An aspartate, its negative charge set in a loop beside a leucine-rich helix, marks the site considered here on a glycosyltransferase from Bacteroidota. The binder is a nanobody. All structures and outcomes are computed, with binding judged from predicted complexes rather than measured.

The target: MTDSLLIVFTKNLVEGKVKTRLAKSIGDRAALQVYTLLLEHTKSITADLNFNTRVGYSEYADDKDTWNISEVSKFIQQGSDLGERMKQAFEEGFKDGFRKVILIGGDCFNLKSRHLKAAFDALDDKNFVFGPALDGGYYLIGMRYMYEQLFQNKSWGTDTVLKDTLEDLKDEAVFLLEPLNDIDTLEDLKACQPLLNQIELND

The starting nanobody: QVQLQESGGGLVQAGGSLRLSCAASGNDFRIDLAGWYRQAPGKEREFVAGIVLGLTSYADSVKGRFTISRDNAKNTVYLQMNSLKPEDTAVYYCAARLSGTRLKYWGQGTQVTVSS

Numbering runs sequentially along each chain and follows no antibody scheme. Each design makes replacements in the parent sequence, meaning the best one so far, and is compared with it.

Q: What is the verdict on L53G?

A: Predicted to be detrimental. The binder's Leu53, in CDR2, rests against Lys163 on the target helix, whose long aliphatic stem can partner a leucine. Glycine has no side chain to offer, and the complex is no longer modelled reliably. Lost packing and a looser loop are both plausible causes.

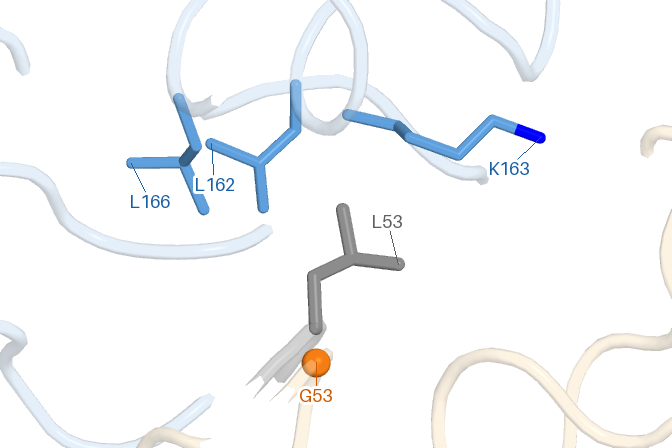
L53G near target Leu162, Lys163 and Leu166, with the old side chain gray, the new one orange and target residues blue. Throughout, dashed lines are the polar contacts of just the one model drawn; a bond that most other predictions lack is treated as absent in the text.

Q: Were the binder to carry L53W, how would it fare against the parent sequence?

A: Worse, by prediction. A broad indole takes the place of the leucine beside target Lys163, and no dependable binding mode emerges. Since both removing and enlarging this side chain hurt, the position seems to suit a medium-sized one.

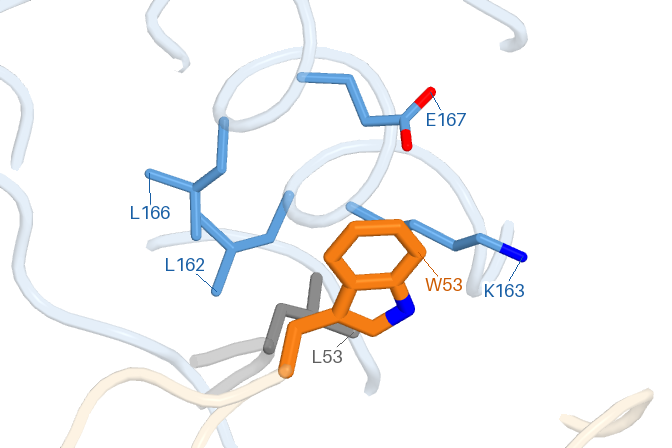
L53W beside target Leu162, Lys163, Leu166 and Glu167.

Q: Is R102Y a stronger binder, a weaker binder or no change?

A: A much weaker binder is predicted. Arg102, in the binder's CDR3, forms salt bridges with target Asp135 and Asp184 and hydrogen-bonds to the backbone of Gly157. Neutral tyrosine cannot form salt bridges, and the pose becomes uncertain. The acidic partners apparently outweigh any repulsion from the target's nearby Arg21.

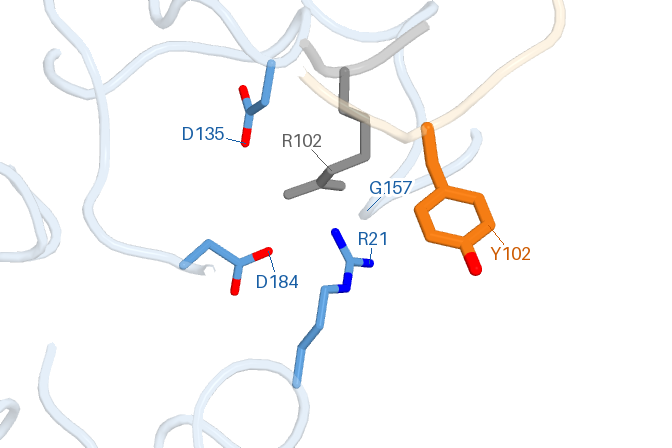
R102Y among target Arg21, Asp135, Gly157 and Asp184.

Q: What is the verdict on R97Y?

A: Strongly detrimental in the prediction. The binder's Arg97, also in CDR3, lies along target Asp135 and Gly136, hydrogen-bonds to the Leu134 backbone and pairs with the charge of Asp159. With tyrosine, the nanobody finds no convincing position. A stiff, uncharged ring is probably a poor substitute for a flexible cation between these acidic loops.

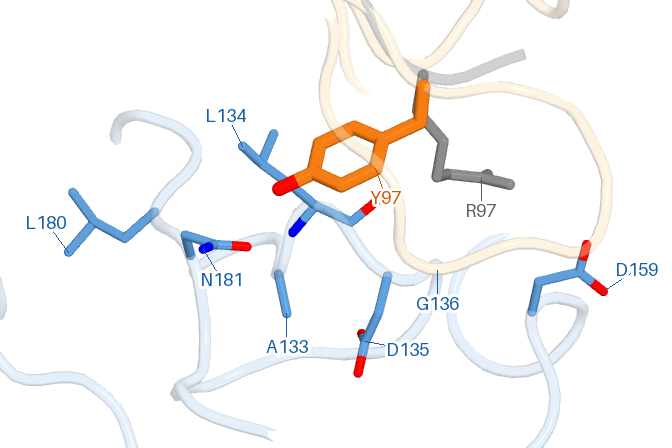
R97Y laid onto the parent's pose, near target Leu134, Asp135, Gly136 and Asp159.

Q: How would a binder with L55G compare with its parent?

A: It is expected to fare far worse. Leu55 of CDR2 nestles against target Leu166, Val174 and Leu176, a hydrophobic patch spanning helix and strand. Glycine leaves no trustworthy model of the complex, perhaps because nothing remains at this position to shield the patch from water.

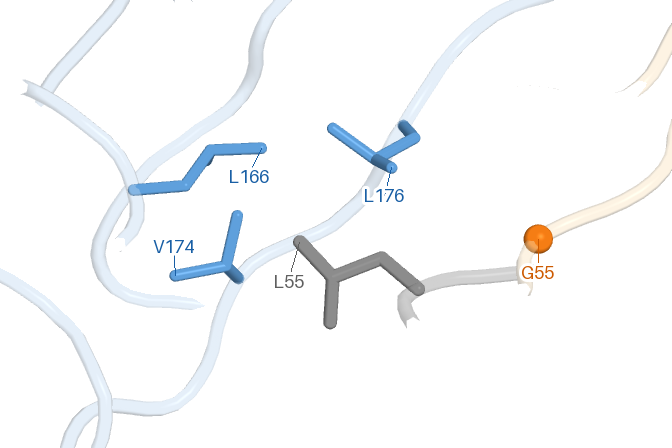
L55G at target Leu166, Val174 and Leu176.

Q: Stronger, weaker or unchanged: where does L55M+R102Y belong?

A: Much weaker, as computed. Methionine keeps a hydrophobic side chain at binder position 55, but tyrosine again removes the charge that pairs with target Asp135 and Asp184, and the pose is unresolved. R102Y alone causes a large loss, so this design says little about methionine.

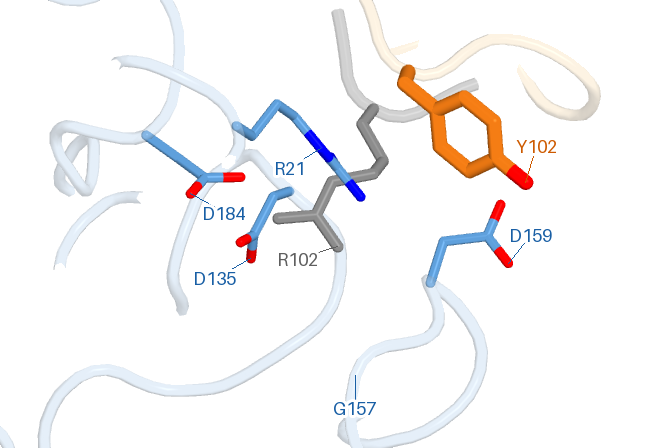
R102Y, from L55M+R102Y, laid onto the parent's pose near target Arg21, Asp135, Asp159 and Asp184.

Q: And the verdict on S99T?

A: Predicted to be about neutral. Neither serine nor threonine at this CDR3 position keeps up any contact with the target, so the extra methyl group appears to matter little. The starting nanobody remains the parent sequence.

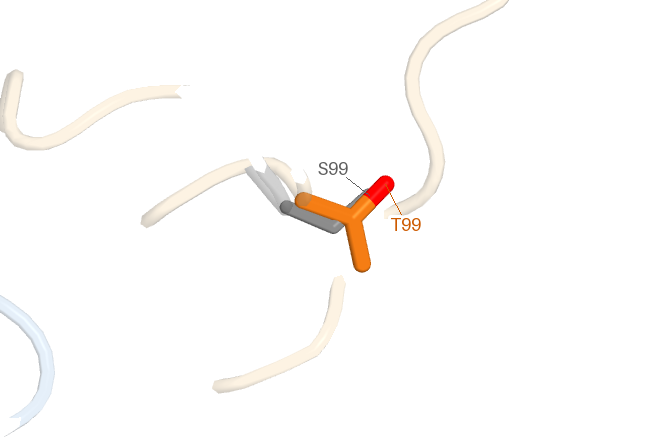
S99T, with no target residue close enough to be drawn.

Q: Suppose the binder carries V52W+R97I: how does it do?

A: Far worse than the parent sequence, by prediction. Val52 of CDR2 sits against target Pro132, Leu162 and Leu176, where tryptophan may be too bulky. Isoleucine at binder position 97 gives up the salt bridge to target Asp159. The resulting complex is uncertain, and the blame cannot be divided between the replacements.

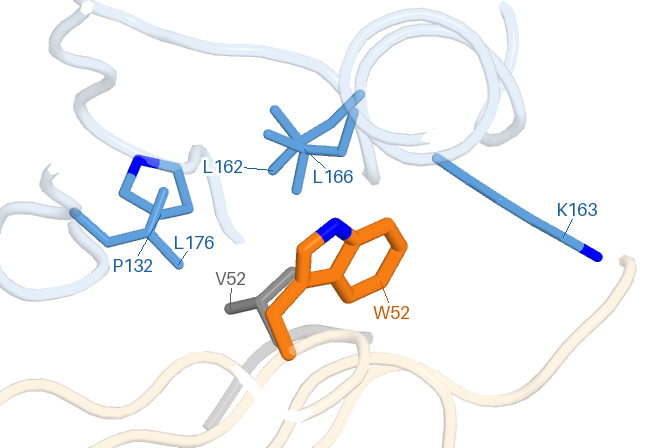
V52W, from V52W+R97I, near target Pro132, Leu162, Leu166 and Leu176.

Q: Does V52I make a stronger binder, a weaker one or no difference?

A: A stronger one is predicted. Isoleucine keeps valine's contacts with target Leu162 and Leu176 and reaches Leu166, while the contact with target Pro132 passes to the binder's Leu33. One added carbon probably fills this hydrophobic space more completely. V52I is carried forward into the parent sequence.

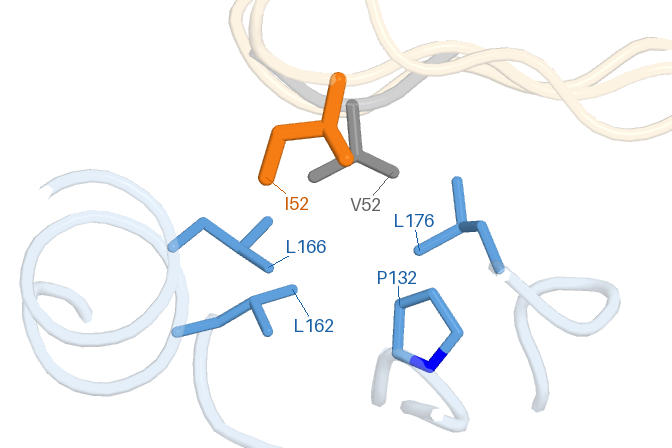
V52I among target Pro132, Leu162, Leu166 and Leu176.

Q: What is the verdict on S57D?

A: Predicted to be very detrimental. In the parent sequence, Ser57 of CDR2 touches target Leu176 and hydrogen-bonds to its backbone. With aspartate, no reliable pose is found. A carboxylate is likely costly to bury against a leucine, and the target's Glu178 may repel it too.

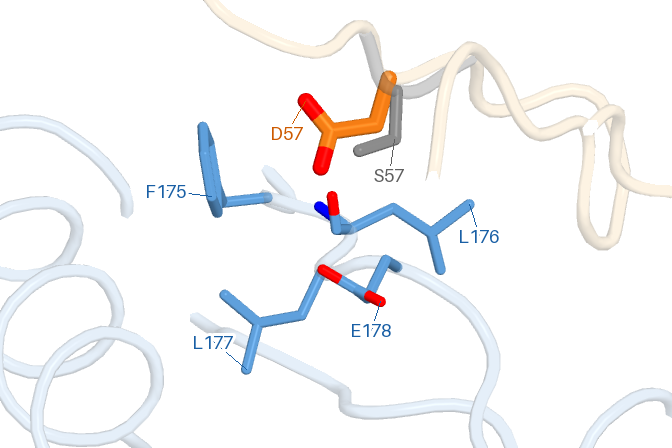
S57D laid onto the parent's pose, beside target Phe175, Leu176, Leu177 and Glu178.

Q: Given L33I+L53V, how would the binder compare with its parent?

A: It is expected to do far worse. Leu33 of CDR1 contacts target Pro132, Leu134 and Pro179, while the binder's Leu53 now meets target Leu166 as well as Lys163. Both replacements stay hydrophobic but branch closer to the backbone, and the model loses its settled arrangement. Shape may be the problem, at either position or both.

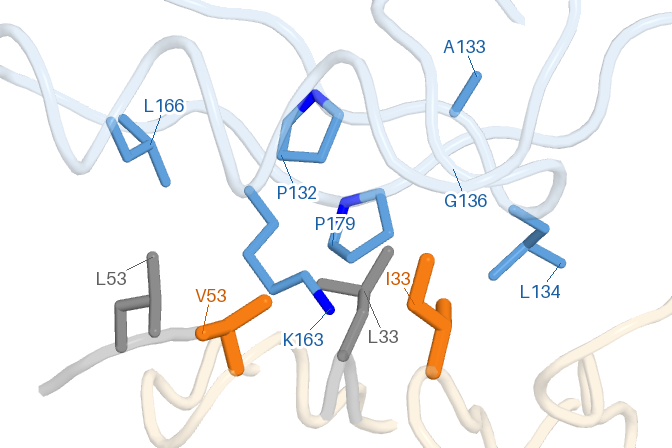
L33I+L53V with target Pro132, Leu134, Lys163, Leu166 and Pro179.

Q: Where does L55I fall: stronger, weaker or unchanged?

A: Much weaker in the prediction. The binder's Leu55 contacts target Leu166 and Val174, whereas isoleucine keeps Leu166 and trades Val174 for Leu176. Elsewhere, binder Ile52 loses target Leu176, binder Gly100 loses its backbone hydrogen bond to target Asp159, and binder Arg102 loses its salt bridge to target Asp135. Moving one branch seems to shift the nanobody enough to disturb CDR3.

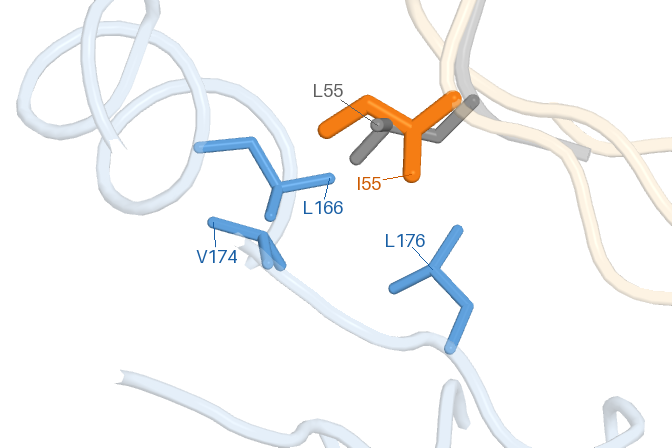
L55I against target Leu166, Val174 and Leu176.

Q: What is the verdict on L53F+L55W?

A: Detrimental, as modelled. The binder's Phe53 keeps target Lys163 but exchanges Leu166 for Leu162, and its Trp55 keeps target Leu166 but exchanges Val174 for Leu176. Binder Ile52 moves off target Leu162 and takes over Pro132 and Pro179 from binder Leu33. A new salt bridge from framework Glu44 to target Lys112 does not make up the difference. Together, the rings appear to reseat the binder less favorably.

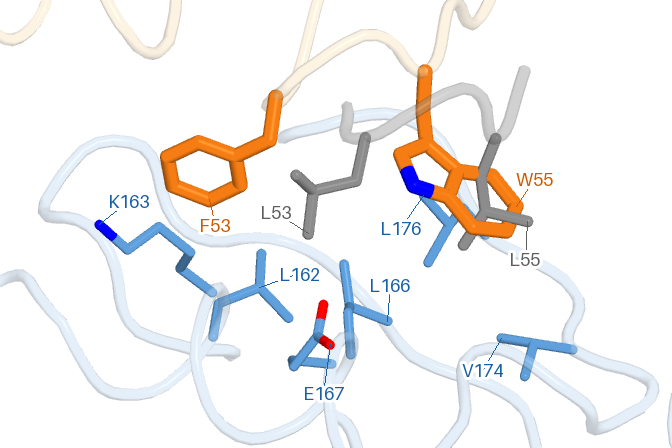
L53F+L55W near target Leu162, Lys163, Leu166, Val174 and Leu176.

Q: Were the binder to carry L55V, how would it fare?

A: Far worse than the parent sequence, by prediction. Valine is shorter than the leucine that reaches target Leu166 and Val174, and its placement cannot be established. Taken with isoleucine, this suggests that branching next to the backbone suits binder position 55 poorly.

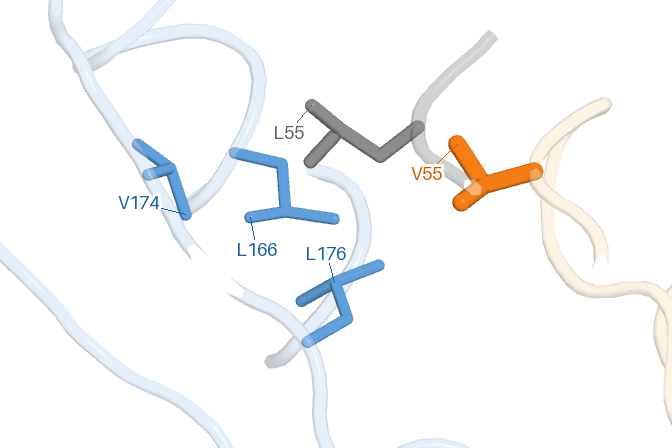
L55V beside target Leu166, Val174 and Leu176.

Q: Stronger, weaker or no change for G54W?

A: A stronger binder is expected. Gly54 of CDR2 has no lasting contact with the target, while tryptophan lies against target Leu166, Leu169 and Lys170. The indole probably gains by covering unused nonpolar surface at the end of the helix. G54W joins V52I in the parent sequence.

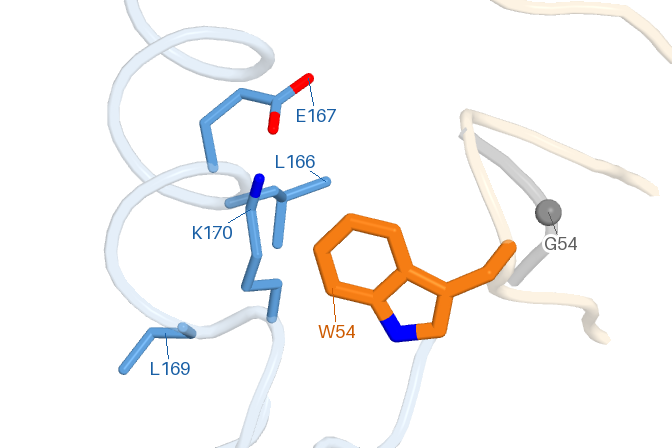
G54W near target Leu166, Glu167, Leu169 and Lys170.

Q: What is the verdict on I52G?

A: Predicted to be severely detrimental. Glycine strips away the binder side chain that meets target Leu162, Leu166 and Leu176, and no credible pose remains. This fits the gain from valine to isoleucine: the space between these leucines seems to need filling.

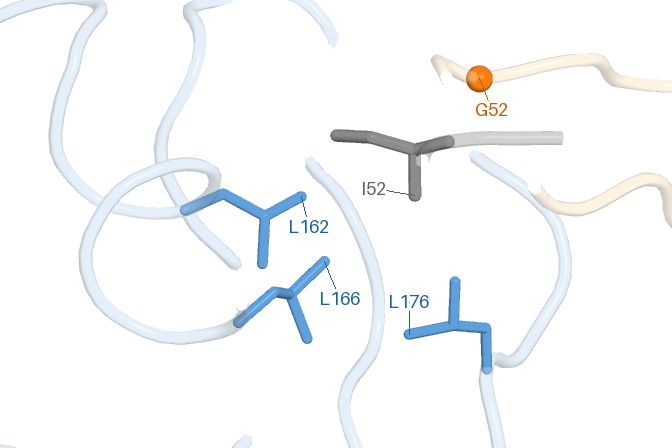
I52G among target Leu162, Leu166 and Leu176.

Q: How would L55S+R97K do relative to the parent sequence?

A: Worse, according to the prediction. The binder's Ser55 touches only target Leu176, giving up Leu166 and Val174. Its Lys97 preserves arginine's salt bridge and backbone hydrogen bond with target Asp159, but not the hydrogen bond to Leu134. Binder Trp54 also loses target Leu169, while binder Asp32 gains a salt bridge to target Lys163. Either replacement could account for the decline, and the contacts do not explain why it is milder than with L55I or L55V in an earlier parent.

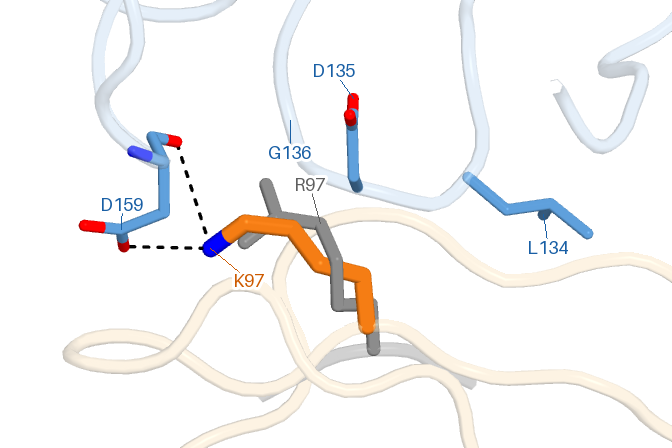
R97K, from L55S+R97K, beside target Leu134, Asp135, Gly136 and Asp159.

Q: Is S57F+K104Y stronger, weaker or unchanged?

A: Much stronger, by prediction. The binder's Phe57 gives up serine's hydrogen bond but spreads across target Leu176, Leu177 and Pro179. In CDR3, Tyr104 meets target Leu134, as lysine does. Binder Trp54 trades target Leu169 for Glu167, binder Leu33 loses target Pro132, and binder Ile52 loses target Leu176. Both rings plausibly suit their nonpolar partners, but neither is tested alone, so the credit goes to the pair. Both are kept.

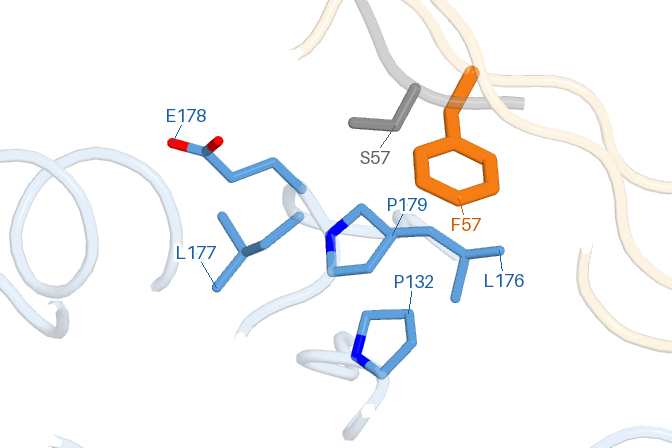
S57F, from S57F+K104Y, near target Pro132, Leu176, Leu177, Glu178 and Pro179.

The best design overall is V52I+G54W+S57F+K104Y. Its interface is modelled with confidence, and it is predicted to bind far better than the starting nanobody.

Its sequence: QVQLQESGGGLVQAGGSLRLSCAASGNDFRIDLAGWYRQAPGKEREFVAGIILWLTFYADSVKGRFTISRDNAKNTVYLQMNSLKPEDTAVYYCAARLSGTRLYYWGQGTQVTVSS

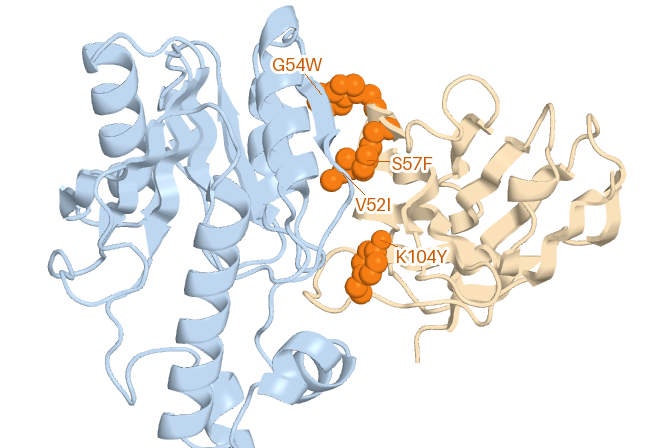
The whole final complex, with the target pale blue, the binder pale orange and side chains that differ from the start as orange spheres.

For this target, the predictions favor a hydrophobic CDR2 over the helix and strand around Leu162, Leu166 and Leu176. On the binder, that means isoleucine at 52, leucine at 53 and 55, and tryptophan at 54 reaching toward target Lys170. They also favor phenylalanine at 57 together with tyrosine at 104, with binder Leu33 and framework Phe47 resting on target Pro179. Facing the target's acidic loops, they favor arginines at binder positions 97 and 102, paired with Asp159 and Asp135 respectively.

They disfavor exchanging either arginine for a neutral ring, placing aspartate at binder position 57, or cutting 52, 53 or 55 back to glycine. Hydrophobicity alone does not appear sufficient: tryptophan at 53 and isoleucine or valine at 55 all lower predicted binding, so each side chain also needs a shape that fits its place.